The target was the Fis family regulatory protein from Jhaorihella thermophila.

Target sequence: MVELPVPPLSERPEDAVWLMEHLFDRLNPRRDRPLKHISRLAEQAVRAHDWPGGGRELRARLSRGLETAQGEMLLPTDLFPERIADGDRILTLAEAREQAERRQIVAALERTGGQIGQAVKLLKVSRTTLWEKMQKLGLSAGADQA

Starting minibinder sequence: SIRIYKDDGLTVVEAVDENGNITLFLRQKEDEDIDDFIVDVLTELWNYAYAEVLQKVIEIIEQ

Computed backbone of the complex, before any changes:
């Protein structure tokens, strides 16, 4: 007999996306105005979330998002409204850009083991630009690795 | 393990642990929309199986 362990959704992010998509396909048509699809950004948020409540959390967030979503697609804020509402205000475009840039820089540094030369190639920016953005964002790398 | 069967024409899904105990029991209700039942099944089974297995569960329910 072979038994396979089944890890939490946080350790199986593609399964979390799979679950979201399958629940969406069955719940979305019940709306008066069904959405056309799940946005790519919402899929990324699903992959990144820890899912401490498992499938029940995912279903609850999806159901609430479908009740409140507007427009043509499900957005990350439809699933994770607390991530904006926990702040006192709506982010400016500059603030949103900085958050996105931080995320991409961290991902590039992780993928390259902190090698700035490789990270600039992935990010398609100059070395000077990356260094300036890292200083503004409080990030450090490269100095700690040969 | 996951067991799927018909009881009086309605679909039942069970999860059984290593000791033979039924840890999850889902029975389709009369007049329940099959999509609602599948949503419940997927919601409750995520701790028991990977997406590949859950896909097969859906296919069996929809037969």
């Amino acid at each position: 007999m072979v038994e396979l362990p089944v890890p939490p959704l946080s350790e199986r992010p593609e399964d979390a996306v799979w679950l979201m998509e399958h629940l969406f396909d069955r719940l979305n048509p019940r709306r008066d105005r069904p959405l056309k699809h799940i946005s790519r950004l919402a899929e990324q948020a699903v992959r990144a979330h820890d899912w401490p409540g498992g499938g029940r959390e995912l279903r609850a967030r999806l159901s609430r998002g479908l009740e409140t979503a507007q427009g043509e697609m499900l957005l990350p804020t439809d699933l994770f409204p607390e991530r904006i509402a926990d702040g006192d205000r709506i982010l400016t475009l500059a603030e949103a850009r900085e958050q996105a840039e931080r995320r991409q820089i961290v991902a590039a540094l992780e993928r390259t083991g902190g090698q700035i030369g490789q990270a600039v190639k992935l990010l398609k920016v100059s070395r000077t630009t990356l260094w300036e953005k890292m200083q503004k964002l409080g990030l450090s790398a490269g100095a700690d690795q040969a | 393990s996951i067991r799927i069967y018909k009881d009086d024409g309605l679909t039942v899904v069970e999860a059984v642990d290593e000791n033979g105990n039924i840890t999850l029991f889902l029975r389709q209700k009369e007049d329940e929309d099959i999509d609602d039942f599948i949503v419940d099944v997927l919601t409750e089974l995520w701790n028991y199986a990977y997406a590949e297995v859950l896909q097969k569960v859906i296919e069996i329910i929809e037969q």

All structures and binding effects described here were computed rather than measured.

Trial 1 introduced Leu42Phe in the binder's first helix. Put simply, the mutation was predicted to make the binder stick far less tightly. Leu42 had rested against target Trp18 and Leu23, whereas the phenylalanine variant could not be placed reliably on the target. The rigid ring may have been too bulky for this site. The starting sequence remained the working design.

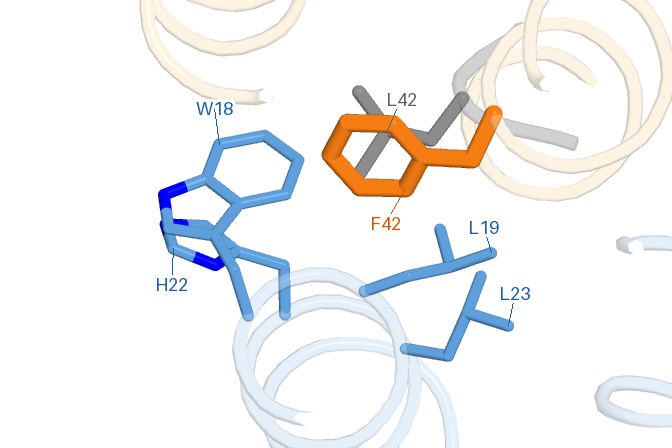
Binder Leu42Phe, with the old side chain in gray, the new one in orange, and target Trp18, Leu19, His22 and Leu23 in blue. Throughout, dashed lines are the polar contacts of just the one model drawn; only those that persist from model to model count as bonds in the text.

Trial 2 made Asp36Thr in the first helix. Effect on affinity: essentially none expected. The aspartate's salt bridge with target Arg30 became a hydrogen bond from threonine to the same residue. A neutral polar partner apparently served this arginine about as well as a charged one. The mutation was not carried forward.

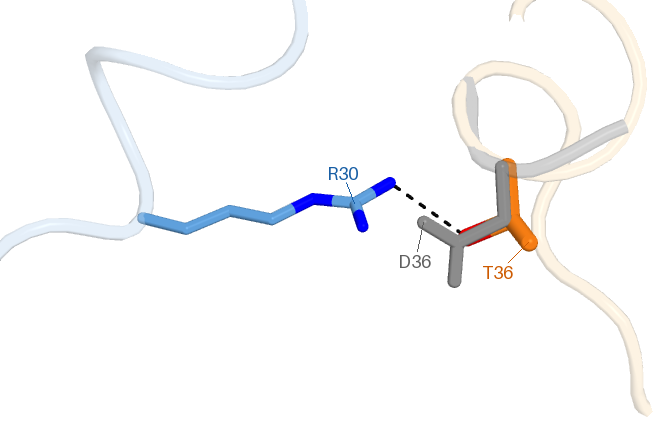
Binder Asp36Thr beside target Arg30.

Trial 3 tested Asn47Asp, late in the first helix. As far as predicted binding went, it was neutral. Both residues only grazed target Val6, so the added negative charge seemed to have little to attract or disturb. The working design kept Asn47.

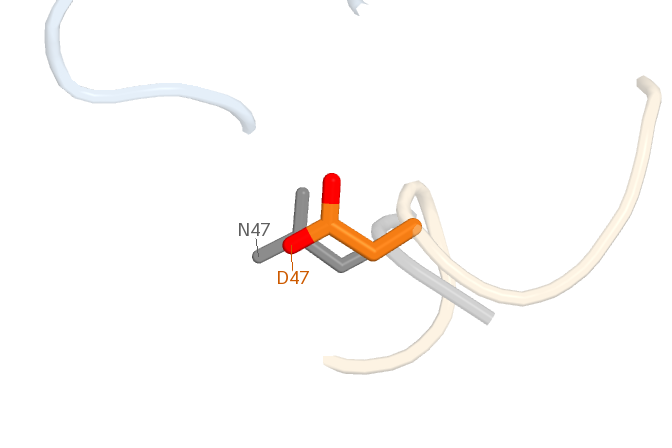
Binder Asn47Asp, with no target residue near enough to be drawn.

Trial 4 put Asp35Gly into the first helix, and the binder was predicted to hold the target less tightly. Asp35 had both leaned on target Arg26 and formed a salt bridge with it, while glycine made only faint contact with target Arg26 and Arg30. Losing the charge pair probably mattered, and glycine may also have loosened the helix. Asp35 stayed.

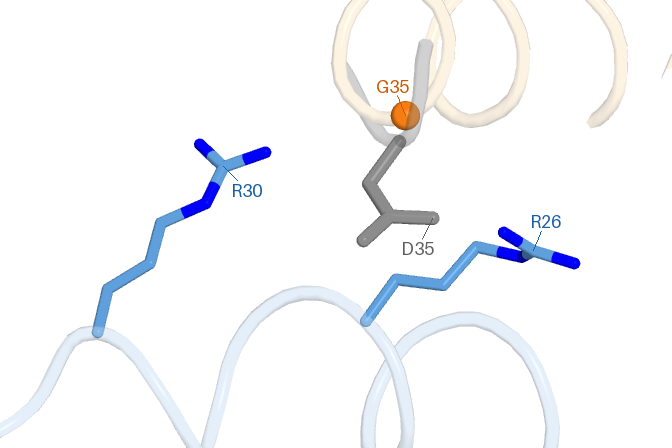
Binder Asp35Gly with target Arg26 and Arg30.

Trial 5 made Ala49Val in the loop between the binder's helices. The computed effect on affinity was detrimental. The backbone of Ala49 had hydrogen-bonded to target Arg12. Valine lost that bond and merely brushed target Val6, Leu9, Arg12 and Asp15. Its branched side chain may have shifted the loop without supplying useful packing in return. The mutation was dropped.

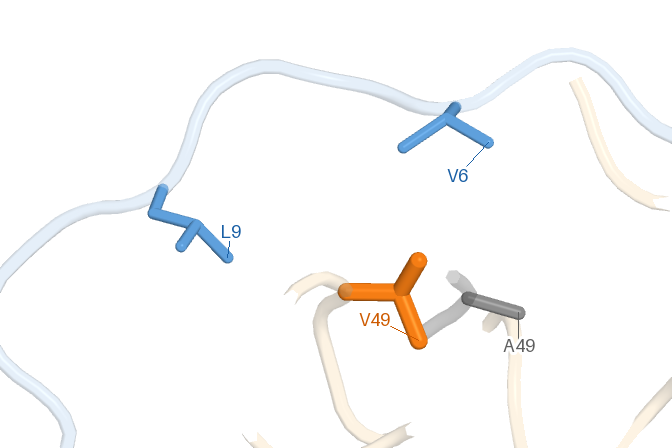
Binder Ala49Val near target Val6 and Leu9.

Trial 6 tested Val39Ala in the first helix. For binding to the target, it was predicted to be detrimental. Val39 had nestled among target Leu23, Arg26, Leu27 and Arg59, but alanine scarcely reached Leu23 and Arg59. The smaller side chain probably left this patch underfilled. New contacts from binder Ser1 to target Glu3 and binder Thr43 to target Gly55 did not compensate, and Val39 was retained.

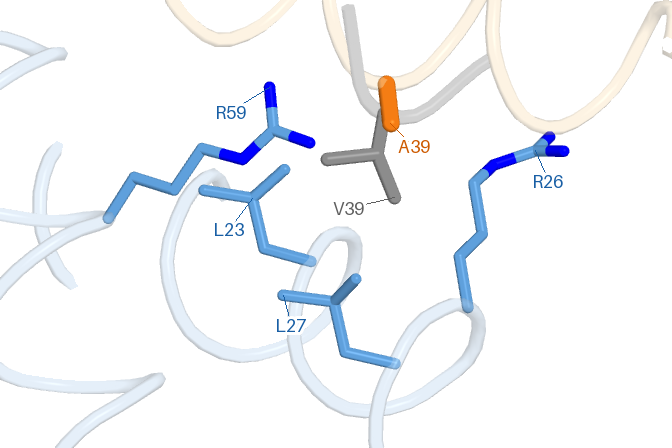
Binder Val39Ala among target Leu23, Arg26, Leu27 and Arg59.

Trial 7 introduced Glu62Leu near the end of the second helix. The binder was expected to stick about as before. A salt bridge with target Arg26 gave way to a glancing contact, which suggested that this bridge contributed little, perhaps because binder Asp35 also paired with that arginine. The working design was unchanged.

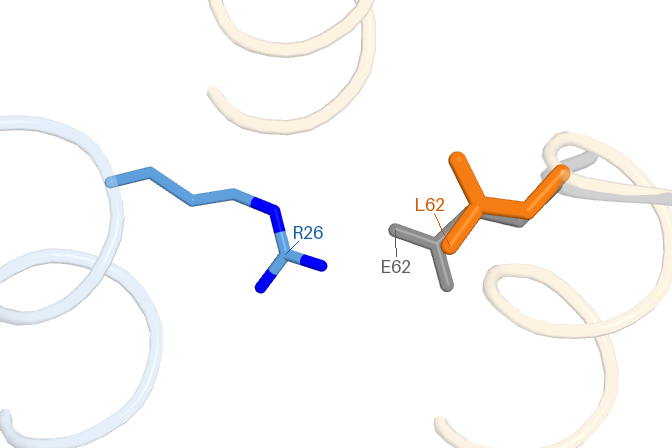
Binder Glu62Leu beside target Arg26.

Trial 8 made Ala51Met at the start of the second helix. Predicted effect on affinity: detrimental. Ala51 had sat against target Asp15 and Trp18, with a backbone hydrogen bond to Asp15. Methionine kept the packing but lost the bond, while binder Ser1 gained contact with target Glu3. A long hydrophobic side chain may have suited this partly polar site poorly, although the contacts did not settle the cause. Ala51 stayed.

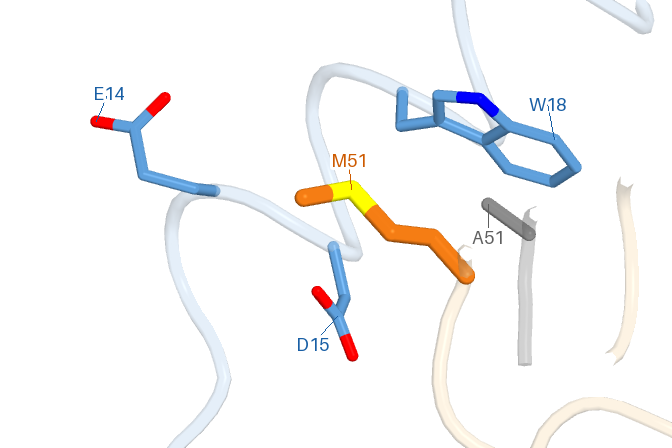
Binder Ala51Met with target Glu14, Asp15 and Trp18.

Trial 9 tested Ile38Asn in the first helix. As far as modelled binding went, it was severely detrimental. Ile38 had lain against target Arg26, and the variant gave no trustworthy arrangement of the complex for comparison. Arginine's hydrocarbon stem offers a surface for nonpolar packing, so a polar replacement may have spoiled that contact or destabilized the binder's own fold. The mutation was discarded.

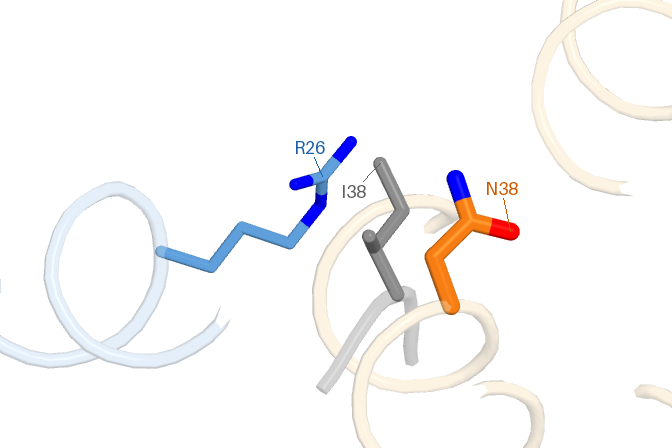
Binder Ile38Asn beside target Arg26.

Trial 10 returned to the start of the second helix with Ala51Glu. Put simply, the binder was predicted to stick about as tightly as before. Glutamate kept contact with target Trp18 but lost the backbone bond to target Asp15 and brought a like charge close to it. Binder Gln55 also lost its packing against Trp18, while binder Ser1 gained contact with target Glu3. These contacts did not explain the tolerance, but they suggested that the lost bond alone could not account for the methionine result. The working design kept alanine.

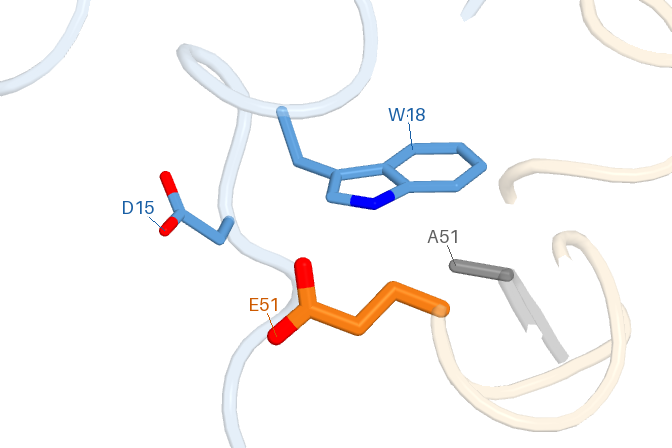
Binder Ala51Glu with target Asp15 and Trp18.

Trial 11 made Tyr50Trp in the loop between the helices. No appreciable effect on affinity was expected. Tryptophan lay against target Pro7 and Arg12 just as tyrosine had, so the larger aromatic ring apparently offered nothing extra. It was not adopted.

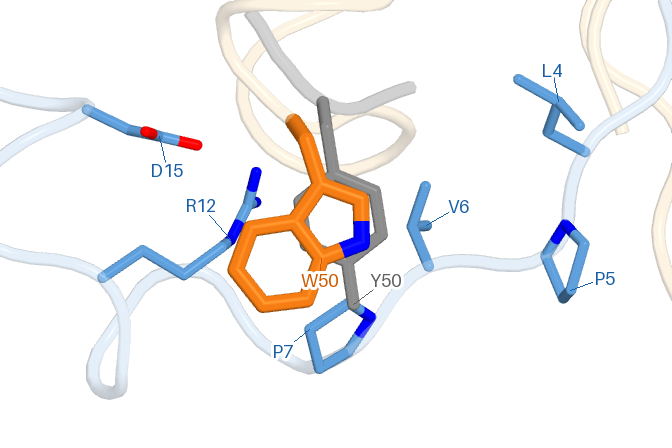
Binder Tyr50Trp with target Leu4, Pro5, Val6, Pro7, Arg12 and Asp15.

Trial 12 tested Ile38Val in the first helix. In terms of predicted binding, it was neutral. Valine preserved the packing against target Arg26 despite being one carbon smaller. Set beside the asparagine result, this suggested that a branched hydrophobic side chain mattered more here than its exact length. Ile38 remained in the working design.

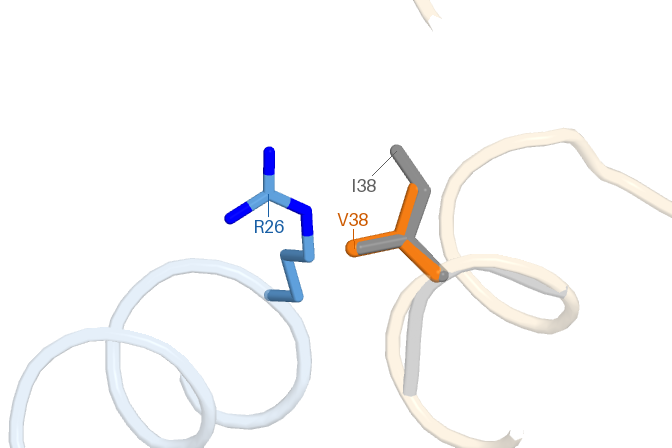
Binder Ile38Val beside target Arg26, with the old binder superimposed on the new pose.

Trial 13 introduced Tyr50Asn in the loop, and the binder was predicted to stick far more tightly. Tyrosine had pressed against target Pro7 and Arg12, whereas asparagine only skimmed target Pro7, Leu9, Arg12 and Asp15. Binder Ser1 gained contact with target Glu3, but that had also happened in trials with no benefit. The contacts alone therefore did not explain the gain. One inference, consistent with the tryptophan result, was that a bulky ring here kept the surrounding interface from settling. The Asn50 variant became the working design.

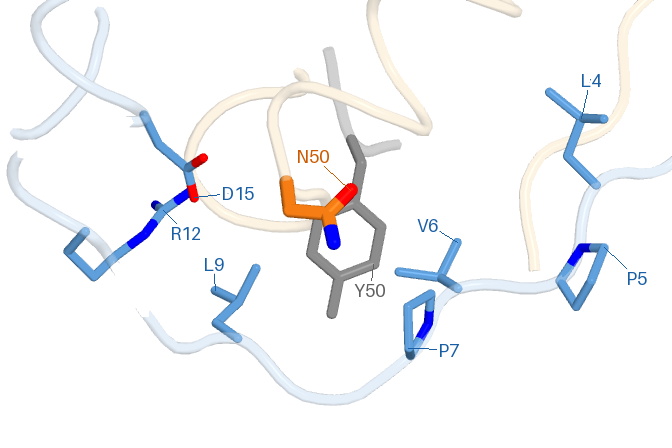
Binder Tyr50Asn with nearby target residues, including Pro7, Leu9, Arg12 and Asp15.

Trial 14 made Ile60Pro in the second helix of this new working design. Computed effect on affinity: detrimental. Ile60 had packed against target Val2 and Leu4, while proline made no lasting target contact, and binder Ile58 lost its hold on target Trp18. Proline lacks the backbone hydrogen that a helix interior needs, so it probably distorted this segment. New packing from binder Ile4 to target Val2, and from binder Val53 to target Leu4 and Pro7, did not make up the loss. Ile60 stayed.

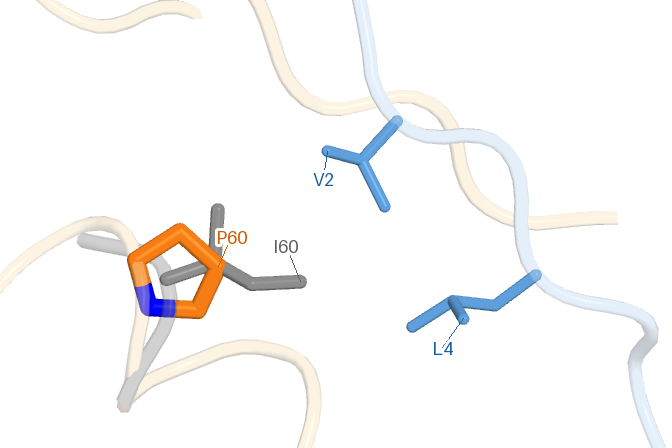
Binder Ile60Pro with target Val2 and Leu4.

Trial 15 tested Trp46Leu in the first helix. As far as predicted binding went, it was strongly detrimental. In the working design, Trp46 was surrounded by target Arg12, Asp15, Ala16, Leu19, Trp51, Gly54 and Gly55, and hydrogen-bonded to the backbone of Asp15. Leucine kept a backbone bond to target Arg12 but packed only against target Leu9 and Leu19. It presumably could not fill the pocket, and it had no ring nitrogen to donate a hydrogen bond.

Farther away, binder Ser1 lost its contacts with target Glu3, and binder Ile2 lost its backbone pairing with target Leu4, although binder Asp35 gained packing against target Arg26. The working design retained Trp46.

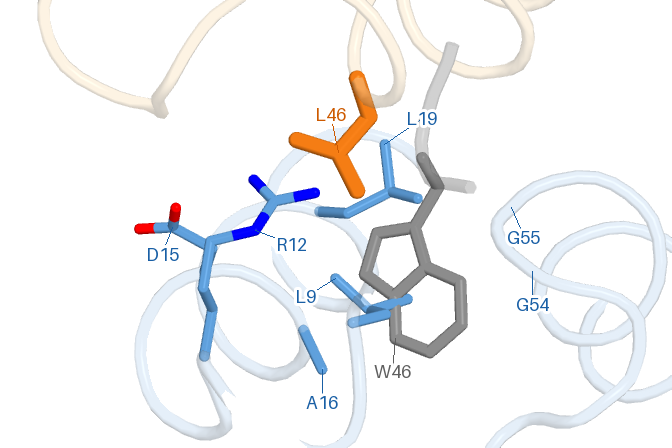
Binder Trp46Leu among target Leu9, Arg12, Asp15, Ala16, Leu19, Gly54 and Gly55.

Trial 16 introduced Asn50Pro in the loop. Put simply, the binder was predicted to stick more tightly. Where asparagine had made only light contact, proline settled against target Pro7 and Leu9. Binder Val53 gained packing against target Val6 and Pro7, while binder Leu42 lost its contact with target Leu19. The compact nonpolar ring probably suited this hydrophobic stretch, and its rigidity may have steadied the turn into the second helix. The mutation was carried forward.

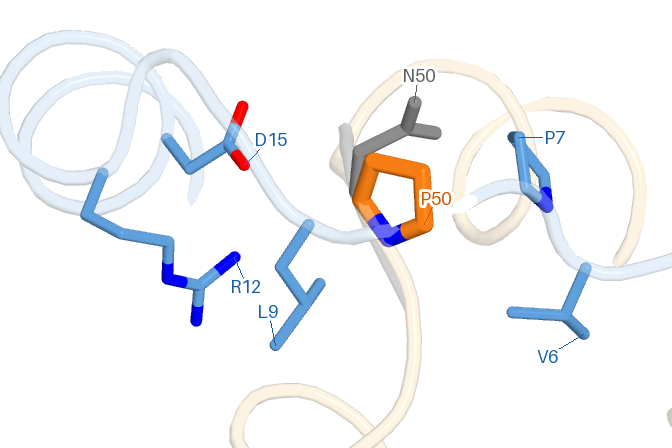
Binder Asn50Pro with target Val6, Pro7, Leu9, Arg12 and Asp15.

The best design overall differed from the start only by Tyr50Pro. It was predicted to bind far better, and its interface was modelled with confidence.

Final sequence: SIRIYKDDGLTVVEAVDENGNITLFLRQKEDEDIDDFIVDVLTELWNYAPAEVLQKVIEIIEQ

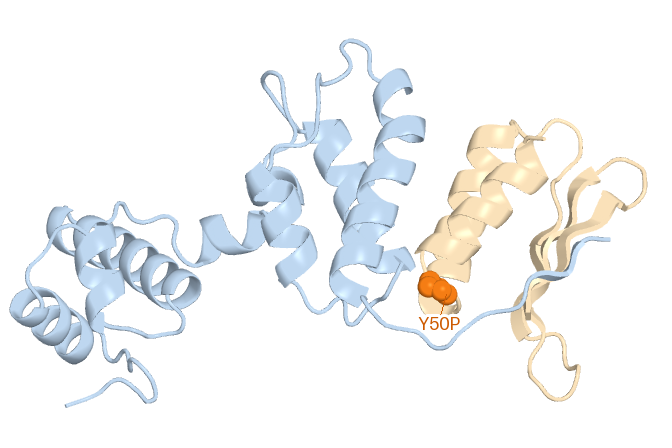
The whole final complex, with the target in pale blue, the binder in pale orange and the side chain introduced by Tyr50Pro as orange spheres.

The predictions favored a binder anchored by Trp46, with a large ring that filled the pocket between target Leu19, Trp51 and Gly55 and donated a hydrogen bond. They favored medium aliphatic side chains along the same helix: Leu42 against target Trp18 and Leu23, Val39 against target Leu23 and Leu27, and isoleucine or valine at position 38 against target Arg26. At binder position 50 they preferred a compact residue to an aromatic one, with proline the best of those tried, flanked by alanines that no tested substitution improved on.

Ile60 covered target Val2 and Leu4, with which the binder's first strand also paired, although that strand was never mutated. Acidic binder residues faced target Arg26, Arg30, Arg56 and Arg59. Among those tested, Asp35 appeared worth keeping, while the charges at positions 36 and 62 were each dispensable. On the binder, the predictions argued against shrinking positions 39 or 46, adding hydrophobic bulk at 42, 49 or 51, placing a polar residue at 38, and putting glycine at 35 or proline at 60 within the helices.